# Tuning a minibinder against S23 ribosomal protein

Our starting design is a helical, 66-residue minibinder aimed at S23 ribosomal protein.

Target sequence: METSFLSQKGNYRNLIAYQKAECIYDITYYFAHHFLDRNDRTIDQMIQAAHSGKQNIAEGCAASTTSAETEIKLVNVARASLQELLIDYEDYLRVRNLIKWNVNDKNAIITRRVCAKHNESAFYRNAIQIRTDETIANIAITLIYQEDVLLRKYLNHIKDDFVKHGGIREQMTRARIEYRNKQ

Starting binder: MTKEEVLDKLSELAKDPENQDEFVELAEENYDILLENADEMGKVYDYINWDKIDDKAMRVIFEFIP

Every complex described here is a computed model, and every binding outcome is a prediction rather than a measurement.

The binder rests its fourth helix on a hydrophobic patch running from the target's Ile110 to Phe123, with its own Phe62 in the middle. Binder residues Tyr45, Trp50, Met58, Ile61 and Ile65 also gather around Ile110, while the binder's Asp55 forms salt bridges with the target's Arg113 and Lys117.

Each candidate mutates the template, meaning the best design so far, and is compared with it. All target residues named here have numbers above 100; lower numbers belong to the binder.

## Candidate 1

Tryptophan 50 goes to serine and aspartate 55 to glutamate. Trp50, in a loop, lies against the target's Lys106, Ile109 and Ile110, and Asp55 pairs with Arg113 and Lys117.

The result is a large predicted loss, with no reliable bound pose. Serine probably leaves hydrophobic surface uncovered, though glutamate's extra length may also matter.

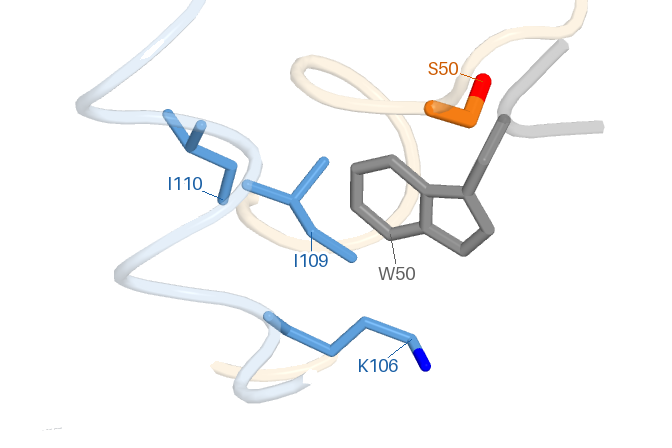
Tryptophan 50 to serine, overlaid on the template's pose, with the old side chain gray, the new one orange, and target Lys106, Ile109 and Ile110 blue. Dashes in these pictures mark polar contacts in a single prediction; the text follows the consensus of the predictions, so the two can differ.

## Candidate 2

Aspartate 54 changes to serine, aspartate 55 to asparagine and arginine 59 to leucine. Asp54 only grazes the target's Arg113, Asp55 supplies salt bridges, and Arg59 leans on Phe123.

Predicted affinity is lower, and the binder's placement is uncertain. Removing negative charge beside the target's Arg113 and Lys117 is a plausible cause.

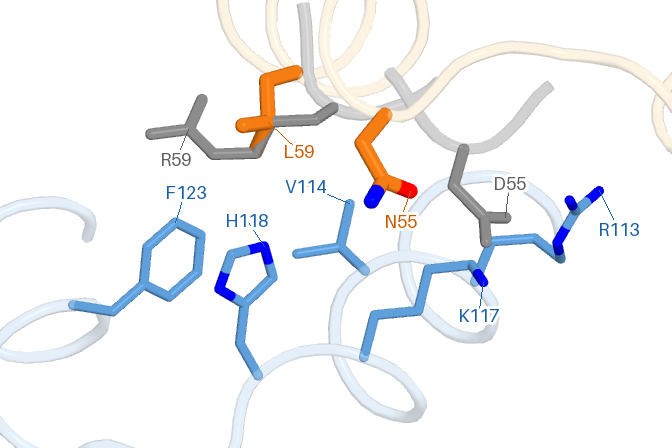
Arginine 59 to leucine and aspartate 55 to asparagine, near target Arg113, Lys117 and Phe123.

## Candidate 3

This candidate takes tryptophan 50 to tyrosine, beside the target's Ile109 and Ile110, and arginine 59 to histidine, against Phe123.

A predicted loss follows, without a trustworthy pose. Both new rings carry polar groups that may suit these greasy surfaces poorly.

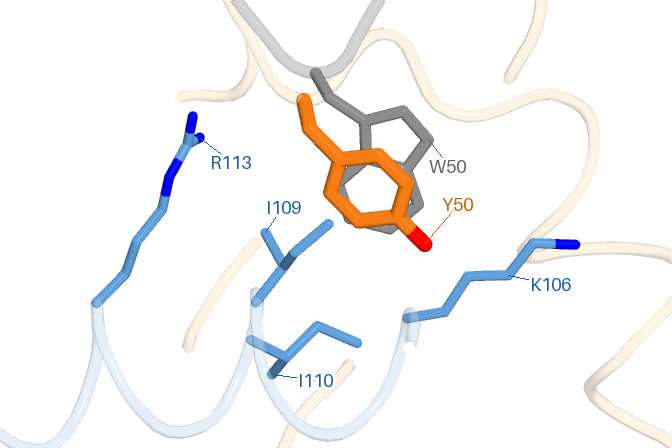
Tryptophan 50 to tyrosine, with target Lys106, Ile109, Ile110 and Arg113.

## Candidate 4

Tryptophan 50 to tyrosine now comes with methionine 58 to tyrosine. Met58 reaches from helix 4 to the target's Ile110 and Arg113.

Predicted affinity is far lower, and no clear binding geometry emerges. Two hydroxyl groups may be hard to bury around Ile110.

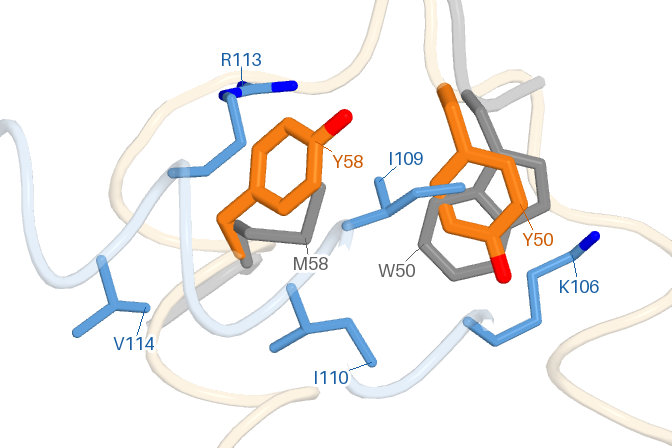
Tyrosines at 50 and 58, overlaid on the template's pose near target Ile109, Ile110 and Arg113.

## Candidate 5

The mutations are isoleucine 53 to glutamine, methionine 58 to phenylalanine and arginine 59 to lysine. Ile53's backbone hydrogen-bonds to the target's Arg113, Met58 touches Ile110 and Arg113, and Arg59 meets Phe123.

Together they give a predicted loss. With no dependable pose, the contacts cannot say which is responsible.

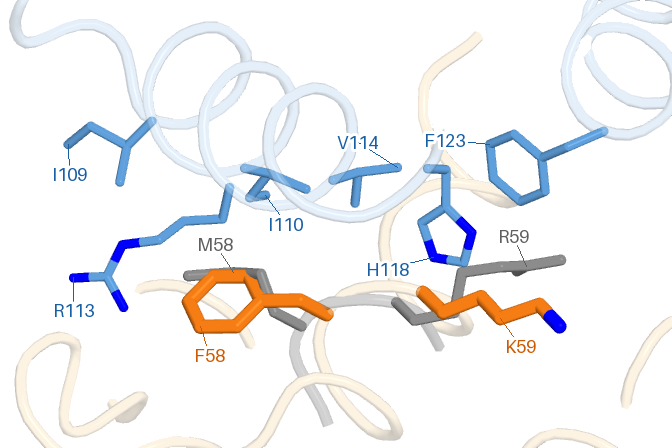
Methionine 58 to phenylalanine and arginine 59 to lysine, with target Ile110, Arg113 and Phe123.

## Candidate 6

Phenylalanine 62 goes to glycine. Its ring sits among the target's Ile110, Thr111, Val114, Phe123 and Ile139.

The predicted loss is large, and the model cannot place the binder with confidence. Glycine likely empties this pocket and may loosen helix 4 too.

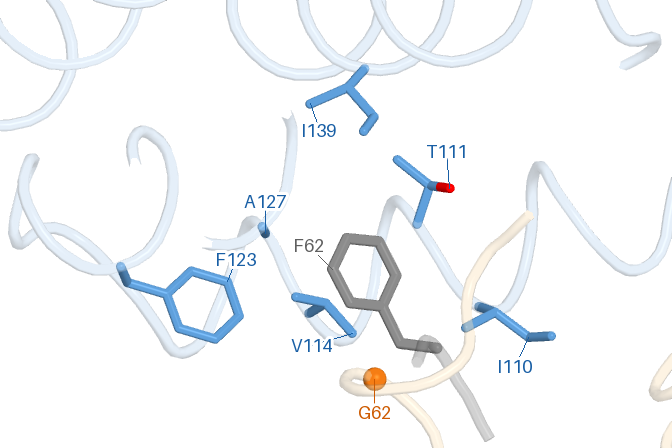
Phenylalanine 62 to glycine, amid target Ile110, Val114, Phe123 and Ile139.

## Candidate 7

Next door, isoleucine 61 to lysine changes a residue that rests on the target's Ile110.

Predicted affinity falls sharply, leaving the pose unresolved. The likely cost is burying a charge against a hydrocarbon side chain.

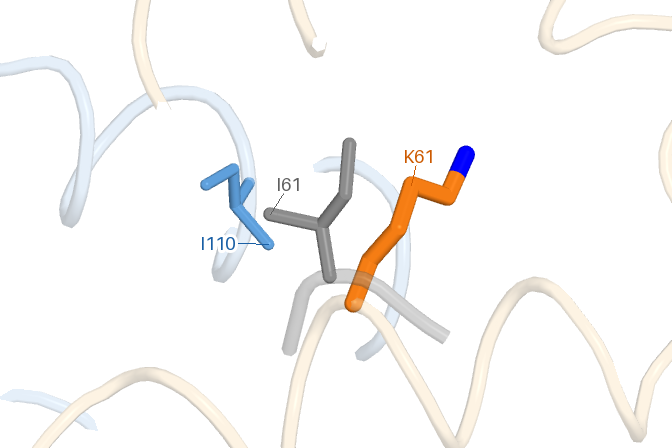
Isoleucine 61 to lysine, beside target Ile110.

## Candidate 8

Here aspartate 55 goes to glutamine, phenylalanine 62 to leucine and isoleucine 65 to leucine. Asp55 makes salt bridges, Phe62 fills the pocket, and Ile65 contacts the target's Trp101, Asn107, Ile110 and Thr135.

This is a predicted loss, with uncertain geometry. Lost charge pairing and looser packing could both contribute.

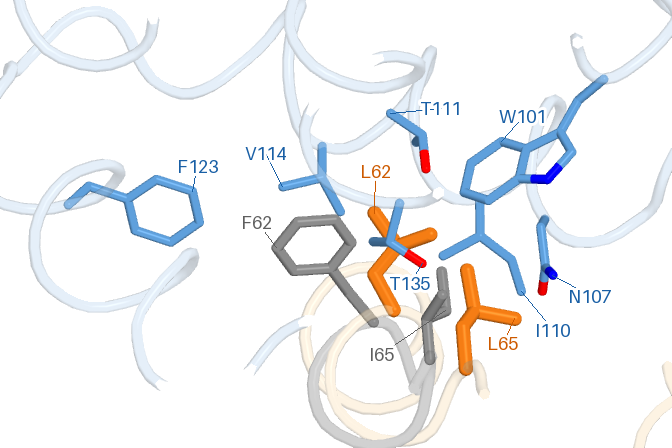
Leucines at 62 and 65, overlaid on the template's pose near target Trp101, Ile110 and Phe123.

## Candidate 9

Methionine 58 to glutamate alters the side chain lying against the target's Ile110 and Arg113.

Predicted affinity drops, and no convincing pose appears. Glutamate could in principle pair with Arg113, but nonpolar contact with Ile110 seems to matter more.

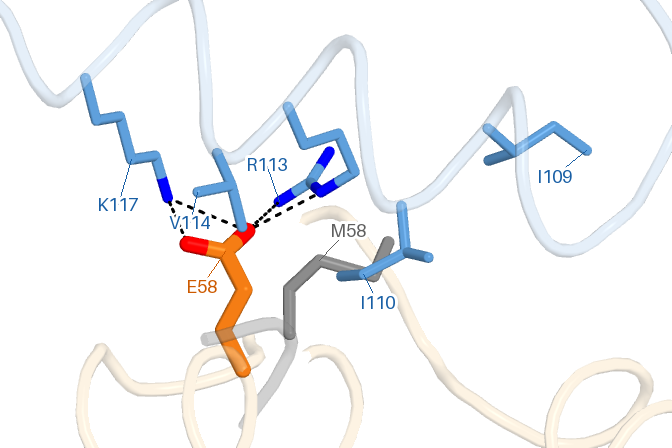
Methionine 58 to glutamate, with target Ile110, Arg113 and Lys117.

## Candidate 10

Tyrosine 45 changes to arginine and isoleucine 61 to valine. Both originals touch the target's Ile110, and Tyr45, on helix 3, also meets Lys106.

The pair brings a predicted loss and a doubtful placement. Arginine may repel Lys106, while the shorter valine may cover Ile110 less well.

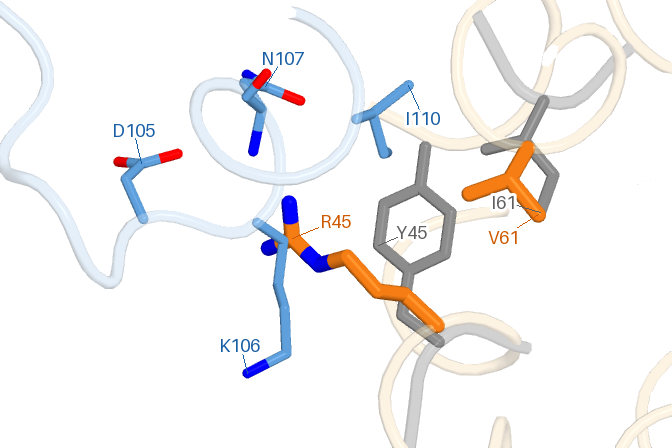
Tyrosine 45 to arginine and isoleucine 61 to valine, overlaid on the template's pose near target Lys106 and Ile110.

## Candidate 11

Along helix 4, aspartate 55 goes to alanine, arginine 59 to leucine and phenylalanine 62 to histidine. Asp55 pairs with the target's Arg113 and Lys117, and the other two share Phe123.

Predicted affinity is much lower, with no settled pose. Plausibly, losing the salt bridges compounds the cost of a polar ring in the pocket.

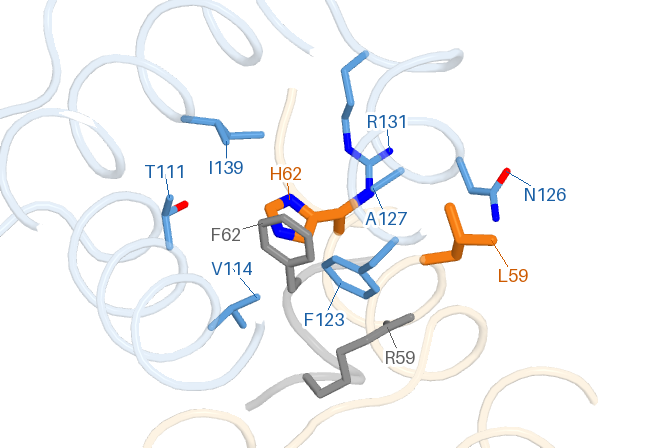
Phenylalanine 62 to histidine and arginine 59 to leucine, with target Val114, Phe123 and Ile139.

## Candidate 12

Alanine 38 to methionine accompanies arginine 59 to glutamate. Ala38, on helix 3, has no consistent target contact, while Arg59 lies against Phe123.

A large predicted loss results, and the pose is unreliable. A carboxylate may be unwelcome beside that aromatic ring, though Met38 cannot be excluded.

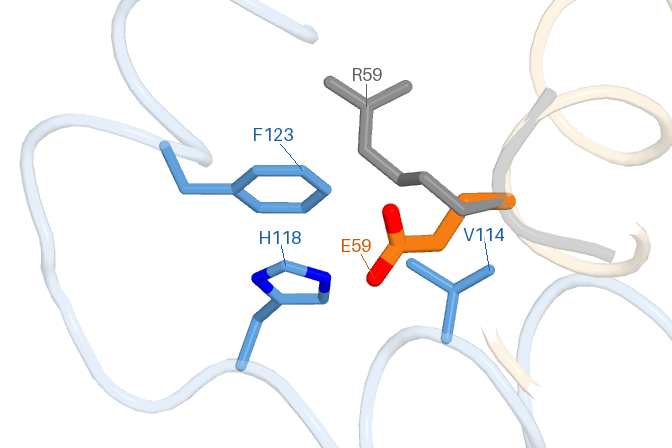
Arginine 59 to glutamate, overlaid on the template's pose near target Val114, His118 and Phe123.

## Candidate 13

Arginine 59 to leucine now appears alone, opposite the target's Phe123.

Predicted affinity is higher, and this candidate replaces the starting design as the template. Leu59 keeps the Phe123 contact, probably matching the ring better because it is nonpolar. That suggests the accompanying mutations drove the losses in candidates 2 and 11.

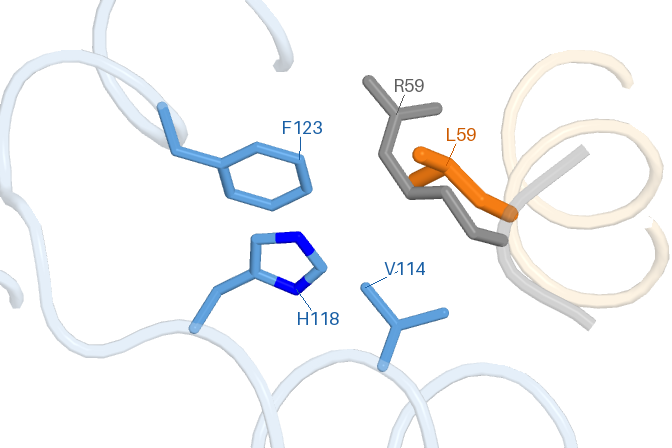
Arginine 59 to leucine, with target Val114, His118 and Phe123.

## Candidate 14

Alanine 38 goes to arginine and isoleucine 61 to leucine. Ala38 has no regular partner, and Ile61 touches the target's Ile110.

The predicted gain is large, so both mutations enter the template. Arg38 lies against the target's Ile130 and hydrogen-bonds to its backbone, despite the like charge of nearby Arg131. Leu61 stays on Ile110. Elsewhere, Tyr45 gains a hydrogen bond to Asn107, while Trp50's backbone bond to Arg113 and Asp55's packing against Lys117 disappear. Arginine's reach may usefully widen the interface, but leucine's fit could contribute too.

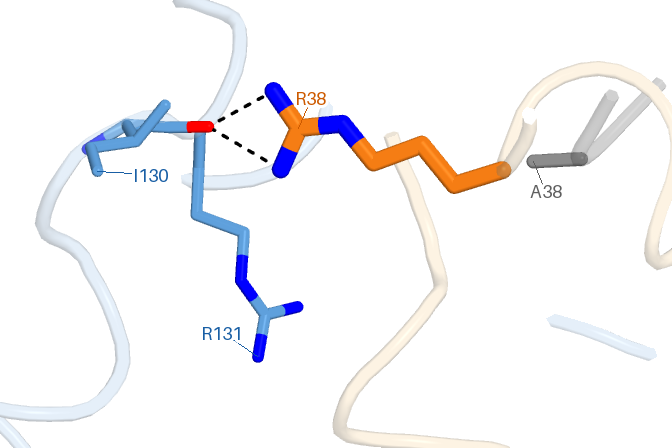
Alanine 38 to arginine, beside target Ile130 and Arg131.

## Candidate 15

Arginine 38 changes to glutamine, aspartate 55 to histidine and phenylalanine 62 to tryptophan. The originals provide the bond to the target's Ile130, the salt bridges and the pocket's ring, respectively.

Predicted affinity is far lower. Gln38 loses touch with the target. His55 rests on Lys117 and hydrogen-bonds to His118, while Trp62 adds packing against Ala127 and Arg131 and a hydrogen bond to Thr111. These additions apparently cannot offset the missing salt bridges and Ile130 bond, or tryptophan may crowd the pocket.

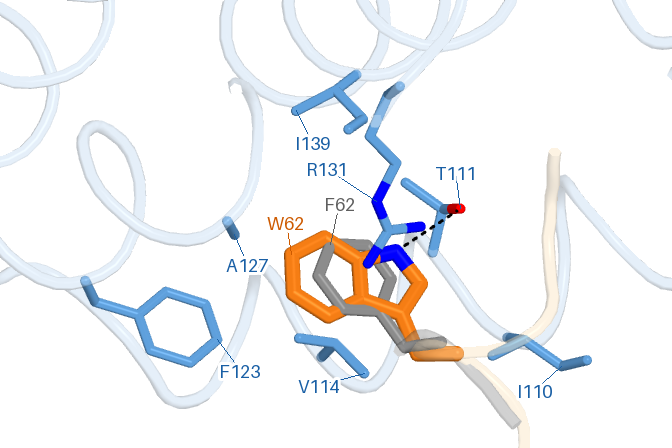
Phenylalanine 62 to tryptophan, amid target Thr111, Phe123, Ala127 and Arg131.

## Candidate 16

Arginine 38 to glutamine is paired with glycine 42 to leucine, both on helix 3. Arg38 engages the target's Ile130, and Gly42 makes no lasting contact.

The outcome is a predicted loss. Neither new residue holds on to the target, so the vanished Ile130 interaction is the simplest explanation, though it is not isolated.

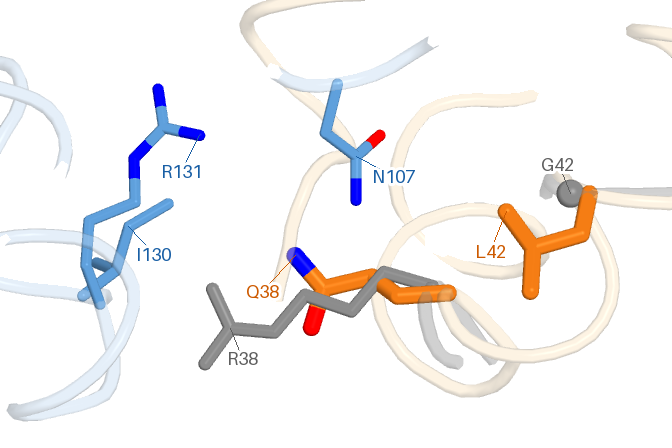
Arginine 38 to glutamine and glycine 42 to leucine, with target Asn107, Ile130 and Arg131.

## Candidate 17

Glycine 42 goes to glutamine, tryptophan 50 to phenylalanine and methionine 58 to phenylalanine. Gly42 lacks a partner, Trp50 touches the target's Lys106 and Ile110, and Met58 touches Ile110 and Arg113.

A predicted gain makes this the template. Gln42 hydrogen-bonds to Asn107 in place of Tyr45. Both phenylalanines retain their predecessors' contacts, with Phe50 also reaching Ile109. Asp46 gains a salt bridge to Lys106, though some backbone hydrogen bonding is lost elsewhere. Nonpolar rings may suit this patch better than candidate 4's tyrosines, but Phe58 also appeared in candidate 5's loss, and no single mutation can claim the credit.

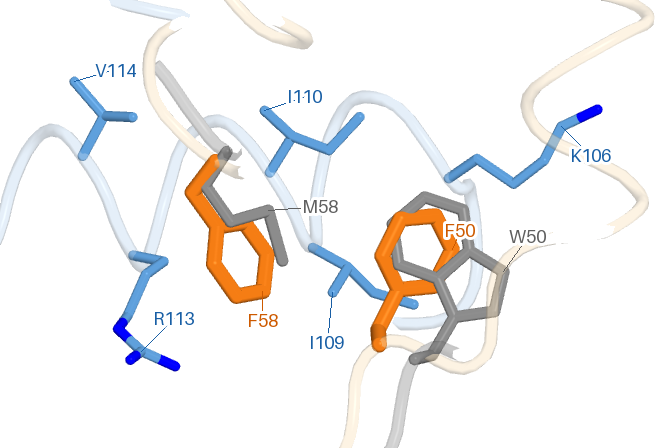
Methionine 58 and tryptophan 50 to phenylalanine, with target Lys106, Ile109, Ile110 and Arg113.

## What this target wants

Candidate 17 is the best design overall, with a confidently modelled interface and a large predicted gain over the start. It carries the new residues Arg38, Gln42, Phe50, Phe58, Leu59 and Leu61.

Final binder: MTKEEVLDKLSELAKDPENQDEFVELAEENYDILLENRDEMQKVYDYINFDKIDDKAFLVLFEFIP

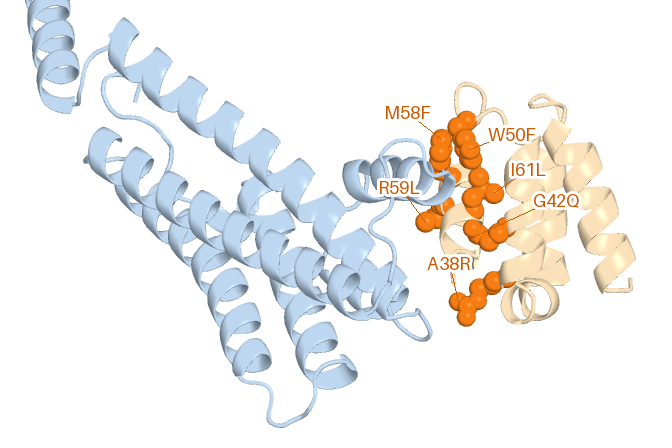
The final complex, with the target pale blue, the binder pale orange and side chains changed from the start as orange spheres.

The predictions favor hydrophobic cover from the target's Ile110 to Phe123: phenylalanine in the pocket at binder position 62, leucines at 59 and 61, and Tyr45, Phe50, Phe58 and Ile65 around them. Single mutations give the clearest evidence, supporting nonpolar side chains at 58, 59, 61 and 62.

Around that core, they favor polar residues with specific target partners: Asp55 for Arg113 and Lys117, Arg38 for the Ile130 backbone, Gln42 for Asn107 and Asp46 for Lys106. These preferences are less certain, since none was tested alone.

They argue against putting charge at 58, 59 or 61 and against emptying the pocket at 62. More tentatively, they also disfavor replacing Asp55, exchanging Phe62 for another ring, and placing serine or tyrosine at 50.